# Side-chain substitutions in a minibinder against AhpD

The target is alkyl hydroperoxide reductase AhpD from Mycobacterium bovis.

Target sequence: MSIEKLKAALPEYAKDIKLNLSSITRSSVLDQEQLWGTLLASAAATRNPQVLADIGAEATDHLSAAARHAALGAAAIMGMNNVFYRGRGFLEGRYDDLRPGLRMNIIANPGIPKANFELWSFAVSAINGCSHCLVAHEHTLRTVGVDREAIFEALKAAAIVSGVAQALATIEALSPS

Starting binder: QKFDYSKAKELSFYAKMSYDIASSAIDDIDDPENQEYLISFYENYSDIFDPELKAYMEEVIREIDQ

Computed backbone of the complex, before any changes:
């Protein structure tokens, strides 16, 4: 019941976020691997320990070990790539002739269907705010046959998890010790 | 046989990202782990590559088999 722990921790002024969290966890737009991989990767991307712990605990009931590994891997590799590609984009092509030399092996073989890894990488890229990575993952997803409704649902899930993390960090910081 | 990054400058940004992913393996292709990485990337993603990247990866992979 770890989603219920998150909902119970949300303050009154975050009621809309609480309702959205309830709705997205019951979504039928994404299958279970897509949904819980998106939630887990998004939780990791927020860098909020409480959100990650509670979503991670519930994700164990819905995801194989391989899928959990890949969702956390998507968050880690996009944590690197979202900085790199956003930064290189800001440099307006002045460094595009240089080879990055960055290892990205998990992208080549994530251990689960590549479409699901790309969906989770898309969600993480939204949270980290890398437009280049977001558009690249959306392009790949569409090319391999993931419909726009599924992609949009993953974007909504990422946004909701980010709102949960913001509200929890705020109440934690304001709480009397 | 060096990958020509000046040509990558003319591609869309997501085609450039595909070049970046492949190049990390190609830069040290004698390493068996990098050979497996390149082959896996090609097998899983070749349906989205631009033709020039696809042809280059096929050439490098062919040389591994020799």
């Amino acid at each position: 019941m770890s989603i219920e722990k998150l909902k119970a921790a949300l303050p009154e002024y975050a009621k809309d976020i609480k309702l959205n969290l309830s709705s997205i966890t019951r979504s039928s737009v994404l299958d279970q691997e897509q949904l819980w991989g998106t939630l887990l990767a998004s939780a990791a991307a927020t860098r909020n320990p409480q959100v990650l712990a509670d979503i991670g605990a519930e994700a164990t009931d819905h995801l194989s070990a391989a899928a959990r590994h890949a969702a956390l891997g998507a968050a880690a590799i996009m944590g690197m790539n979202n900085v790199f590609y956003r930064g290189r984009g800001f440099l307006e092509g002045r460094y595009d002739d240089l080879r990055p030399g960055l290892r990205m092996n998990i992208i080549a073989n994530p251990g689960i269907p590549k479409a699901n890894f790309e969906l989770w990488s898309f969600a993480v890229s939204a949270i980290n705010g890398c437009s280049h990575c977001l558009v690249a993952h959306e392009h790949t997803l569409r090319t391999v046959g993931v419909d726009r409704e599924a992609i949009f649902e993953a974007l909504k899930a990422a946004a909701i998890v980010s709102g949960v993390a913001q509200a929890l960090a705020t109440i934690e910081a304001l709480s009397p010790s | 046989q060096k990958f020509d990054y000046s040509k990558a400058k003319e591609l869309s940004f997501y085609a450039k990202m595909s070049y970046d992913i492949a190049s990390s393996a190609i830069d040290d292709i004698d390493d068996p782990e990098n050979q497996e990485y390149l082959i896996s990337f090609y097998e899983n993603y070749s349906d989205i590559f631009d033709p020039e990247l696809k042809a280059y990866m096929e050439e490098v992979i062919r040389e591994i088999d020799q």

All structures and binding outcomes here are computed, and none has been checked by experiment.

## Contacts along both binder helices

Variant 1, p.Phe41Ser + p.Ile48Lys, replaces binder residues that rest on target Ala108 and on target Thr140 and Thr143, respectively. It ranks lower than the start and yields no reliable pose. Exchanging two hydrophobic contacts for polar groups is a plausible cause.

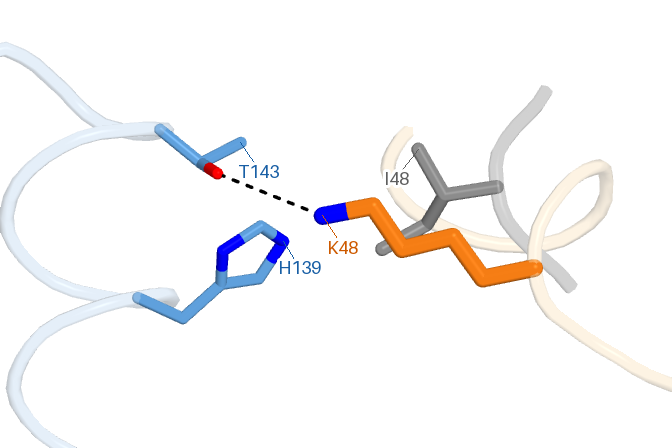
The p.Ile48Lys site near target His139 and Thr143, with the earlier binder overlaid on the new pose (old side chain gray, new orange, target blue). Throughout, dashed lines are the polar contacts of just the one model drawn; the text follows the consensus of the predictions, so the two can differ.

In variant 2, p.Lys2Glu + p.Met17Leu, the outgoing lysine grazes target Arg99 and the methionine lies against target Tyr85. Predicted affinity is about unchanged, so the start is kept. The binder's placement is too uncertain to interpret.

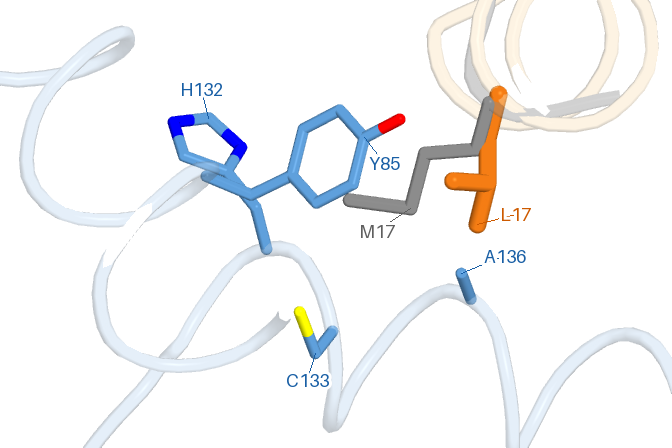
The p.Met17Leu substitution with target Tyr85, His132, Cys133 and Ala136.

Variant 3 is p.Phe13Tyr + p.Met17Ile + p.Ser40Ala. Binder Phe13 covers target His132 and Ala136, Met17 meets target Tyr85, and Ser40 brushes target Ala108 and Asn109. The variant ranks level with the start and is set aside. Tyr13 adds hydrogen bonds to target His132 and Ala40 settles against target Asn109, while Ile17 makes only glancing contact, so gains and losses may cancel.

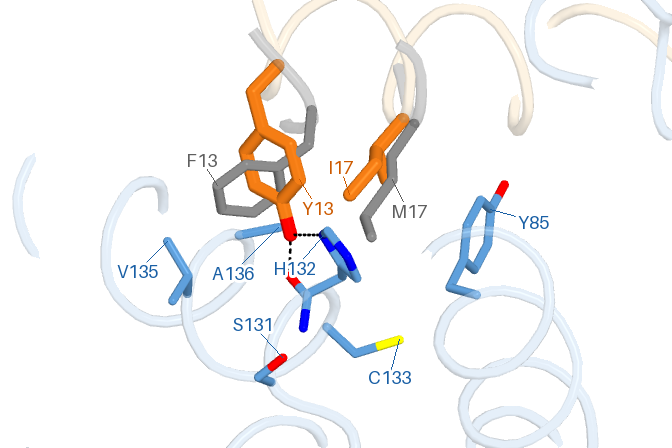
Target Tyr85, His132, Val135 and Ala136 around p.Phe13Tyr + p.Met17Ile.

Variant 4, p.Lys2Gln + p.Asn44Leu, changes the lysine near target Arg99 and an asparagine that hydrogen-bonds to the backbone of target Ala108 and, through its own backbone, to target Lys114. It slightly underperforms the start in silico, with no dependable pose. Leucine cannot form the side-chain hydrogen bond, which may contribute.

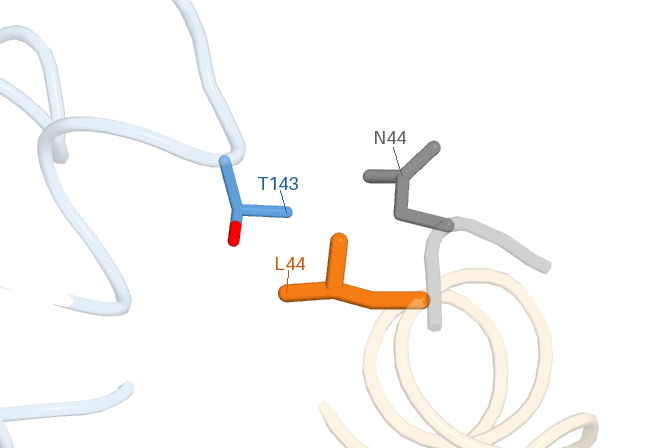
The p.Asn44Leu site and target Thr143, with the earlier binder overlaid on the new pose.

Variant 5, p.Phe13Ala + p.Tyr14Gln, removes two aromatic rings, one on target His132 and Ala136, the other on target Ala136 and His139. It comes out slightly ahead in the prediction and becomes the best design so far. Both positions keep their partners, the Ala13 backbone hydrogen-bonds to target His132, and binder Lys16 now also reaches that histidine. Less bulk may let the first helix sit closer.

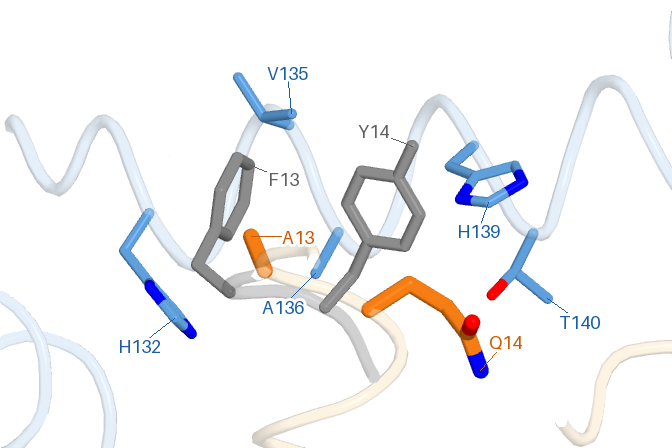
Target His132, Ala136 and His139 beside p.Phe13Ala + p.Tyr14Gln.

## The target's Asp96 to Asn109 stretch and its surroundings

Variant 6, p.Tyr37Asp + p.Asp47Lys + p.Ile48Val, alters a ring on target Asn105, a salt bridge to target Lys114, and the contact with target Thr140 and Thr143. Predicted binding is weaker than for variant 5, and no trustworthy pose emerges. Repulsion between binder Lys47 and target Lys114 is one possible reason.

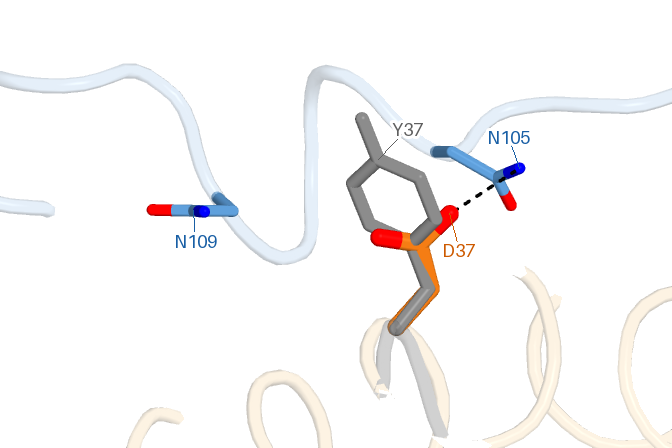
The p.Tyr37Asp substitution with target Asn105 and Asn109.

In variant 7, p.Lys16His + p.Asn34Glu, the original lysine forms a salt bridge with target Asp96 and leans on target His132, while the asparagine hydrogen-bonds to target Arg103. Predicted affinity decreases sharply from variant 5. The new contacts cannot be assigned, but a mostly neutral histidine would be a poor partner for Asp96. Either substitution could be responsible.

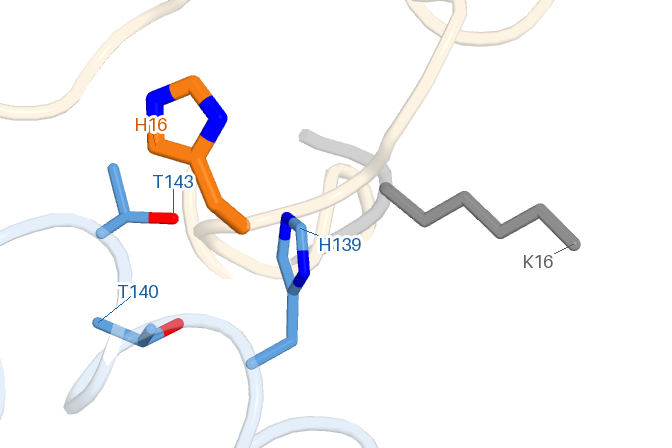
The p.Lys16His site with target His139, Thr140 and Thr143, the earlier binder overlaid on the new pose.

Variant 8, p.Phe3Leu + p.Ala25Ile + p.Tyr37Asp, changes two residues without lasting target contacts, along with the tyrosine on target Asn105. It far outperforms variant 5 in silico and is carried forward. Asp37 hydrogen-bonds to target Asn105 and Asn109, Ile25 skims target Asn105 and Ala108, and Leu3 finds no consistent partner. Elsewhere, binder Ser23, Asn34 and Ser40 gain hydrogen bonds, while Asn44 loses its bond to target Ala108 and Asp47 its salt bridge. A short carboxylate plausibly suits the two target amides, although its effect is not isolated and it did not rescue variant 6.

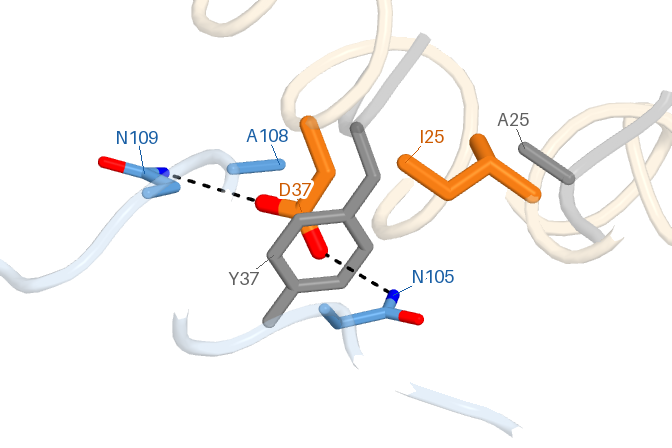
Target Asn105, Ala108 and Asn109 beside p.Ala25Ile + p.Tyr37Asp.

Variant 9, p.Ser24Asp + p.Phe41Met, replaces a serine hydrogen-bonded to the backbone of target Leu102 and the ring on target Ala108. It ranks lower than variant 8. Asp24 touches Leu102 without the bond, Met41 still meets Ala108, and binder Asn44 and Tyr45 lose hydrogen bonds. Aspartate's inability to donate a hydrogen bond may matter, as may the loss of a rigid ring.

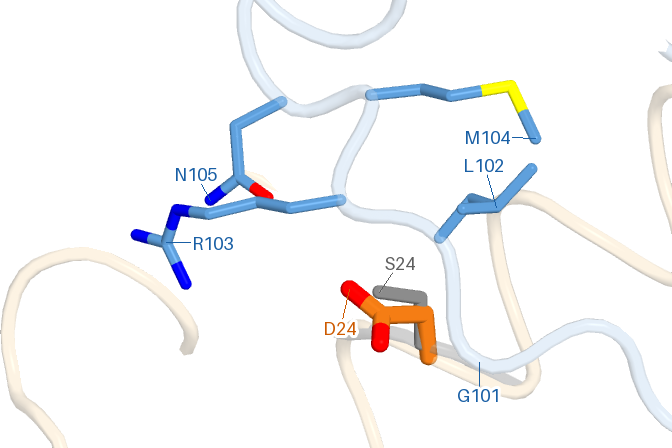
The p.Ser24Asp substitution beside target Gly101 through Asn105.

## The target's His132 to Thr143 helix and flanking contacts

Variant 10 is p.Ala13Tyr + p.Gln14Thr + p.Ile48Val. The outgoing residues line one target helix, at His132 and Ala136, Ala136 and His139, and Thr140 and Thr143, respectively. The prediction hardly moves, and variant 8 remains the best design so far. Tyr13 trades the hydrogen bond with target His132 for one to the backbone of target Tyr85, while Thr14 and Val48 retain their predecessors' partners. This surface appears to tolerate varied sizes.

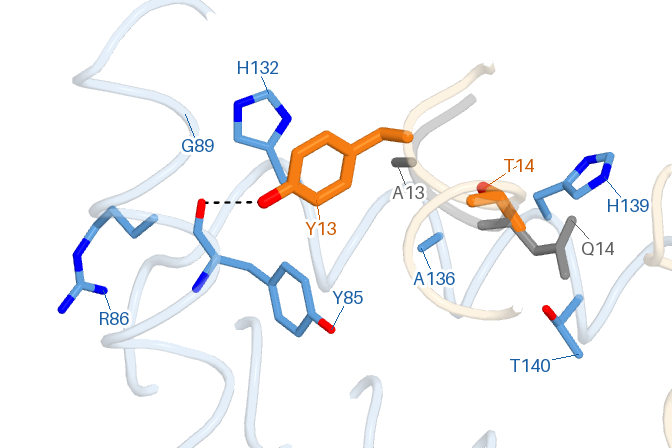
Target Tyr85, His132, Ala136 and His139 around p.Ala13Tyr + p.Gln14Thr.

Variant 11, p.Ala8Met + p.Ile48Val, changes a loop alanine just within reach of target Asp96 and the isoleucine on target Thr140 and Thr143. Predicted affinity increases slightly over variant 8, making this the best design so far. Val48 keeps both threonine contacts, binder Met8 and Lys9 lie against target Asp96, and the Leu3 backbone hydrogen-bonds to target Arg99. A better-seated binder loop may explain the gain, though neither substitution is tested alone.

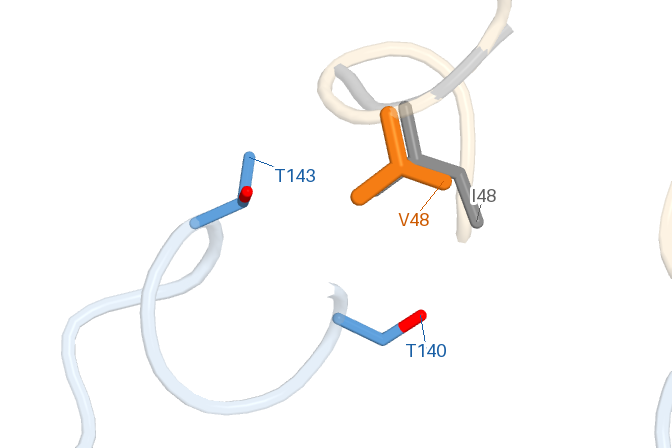
The p.Ile48Val substitution with target Thr140 and Thr143.

Variant 12 combines p.Asn44Leu + p.Tyr45Val + p.Asp47Ser. Binder Asn44 engages target Lys114, and Asp47 lightly touches target Thr143. Tyr45 sits among target Lys114, Glu118 and Thr140, hydrogen-bonding to Glu118 and the backbone of target Ile107. The variant falls far behind variant 11 in the prediction and has no credible pose. Losing the tyrosine is the likeliest cause, since valine has neither its reach nor its hydroxyl, and Leu44 accompanies only a slight decline in variant 4.

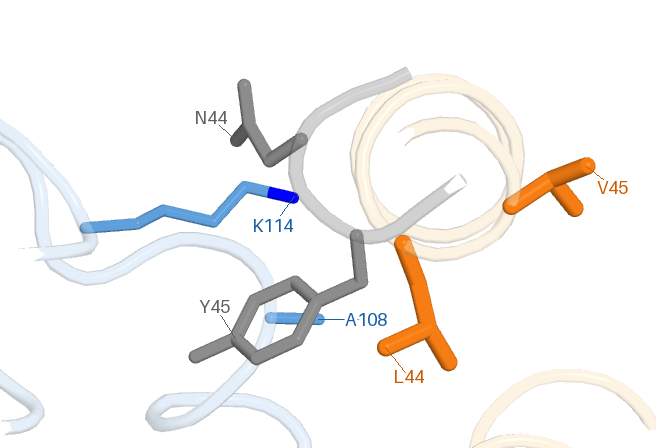
Target Ala108 and Lys114 with p.Asn44Leu + p.Tyr45Val, the earlier binder overlaid on the new pose.

Variant 13, p.Ala13Lys + p.Asp37Glu, lengthens the alanine on target His132, Val135 and Ala136 and the aspartate bonded to target Asn105 and Asn109. Predicted binding is much weaker than for variant 11. Lys13 preserves the alanine's contacts, but Glu37 loses the hydrogen bonds, and several contacts of the binder's N-terminal loop disappear. Glutamate may be too long for the asparagine pair, although the added charge at position 13 could also hurt.

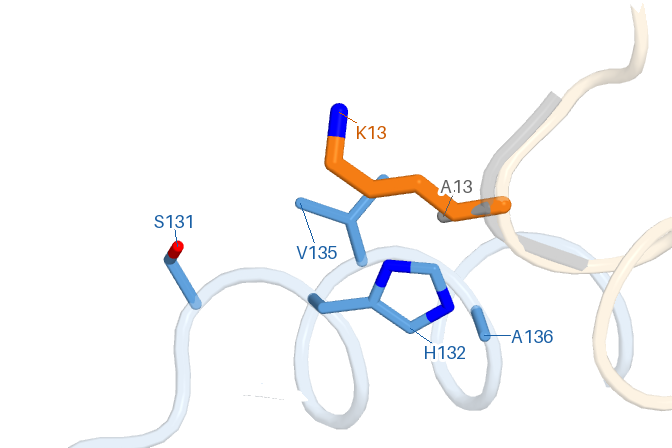
The p.Ala13Lys substitution with target Ser131, His132, Val135 and Ala136.

In variant 14, p.Gln14Leu + p.Val48Thr, the outgoing glutamine contacts target Ala136 and His139, and the valine target Thr140 and Thr143. It ranks about even with variant 11, which is retained. Both replacements keep the same partners, suggesting that these sites accept modest shifts in polarity.

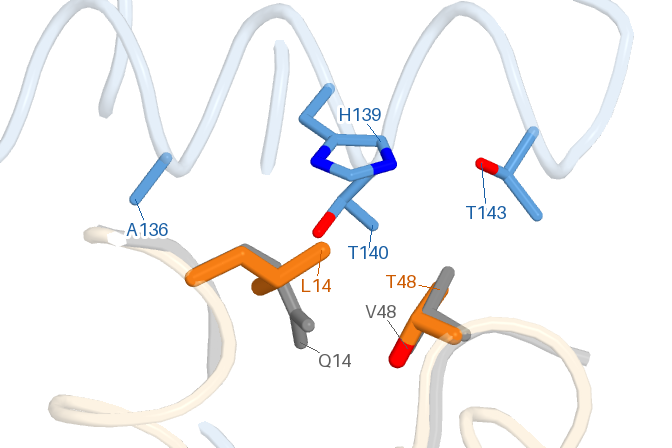
Target Ala136, His139, Thr140 and Thr143 beside p.Gln14Leu + p.Val48Thr.

## The whole interface

The best design overall is variant 11, which carries p.Phe3Leu + p.Ala8Met + p.Phe13Ala + p.Tyr14Gln + p.Ala25Ile + p.Tyr37Asp + p.Ile48Val. It ranks far higher than the start, and its interface is predicted with moderate confidence.

Final binder: QKLDYSKMKELSAQAKMSYDIASSIIDDIDDPENQEDLISFYENYSDVFDPELKAYMEEVIREIDQ

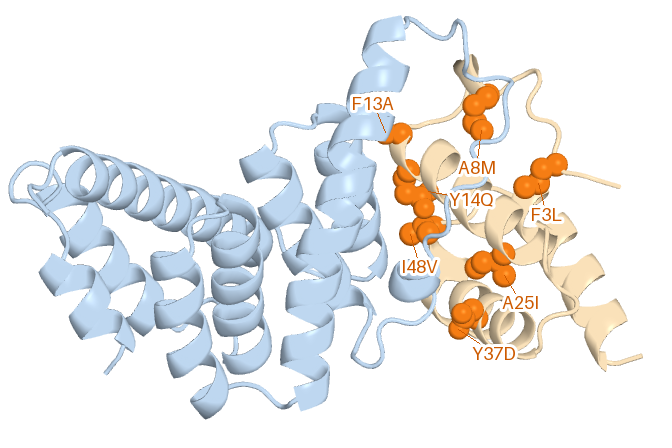
The final complex, with the target pale blue, the binder pale orange and side chains that differ from the start as orange spheres.

Because every variant combines substitutions, preferences at single positions are inferences. The predictions favor precisely placed polar groups on the binder: a short carboxylate at 37 for target Asn105 and Asn109, tyrosine at 45 for target Ile107 and Glu118, lysine at 16 for target Asp96, and serine at 24 for the backbone of target Leu102. Binder Tyr5, Asp20 and Ile21 also carry contacts, including a salt bridge from Asp20 to target Arg88, but are never varied.

For packing, the predictions favor phenylalanine at binder position 41, an uncharged branched residue at 48, and perhaps methionine at 8. Positions 13 and 14 are fairly permissive, with a slight preference for alanine and glutamine over the original aromatic pair. The modelled results argue against lengthening Asp37, shrinking Tyr45, replacing Lys16, placing aspartate at 24, or introducing lysine at 13, 47 or 48.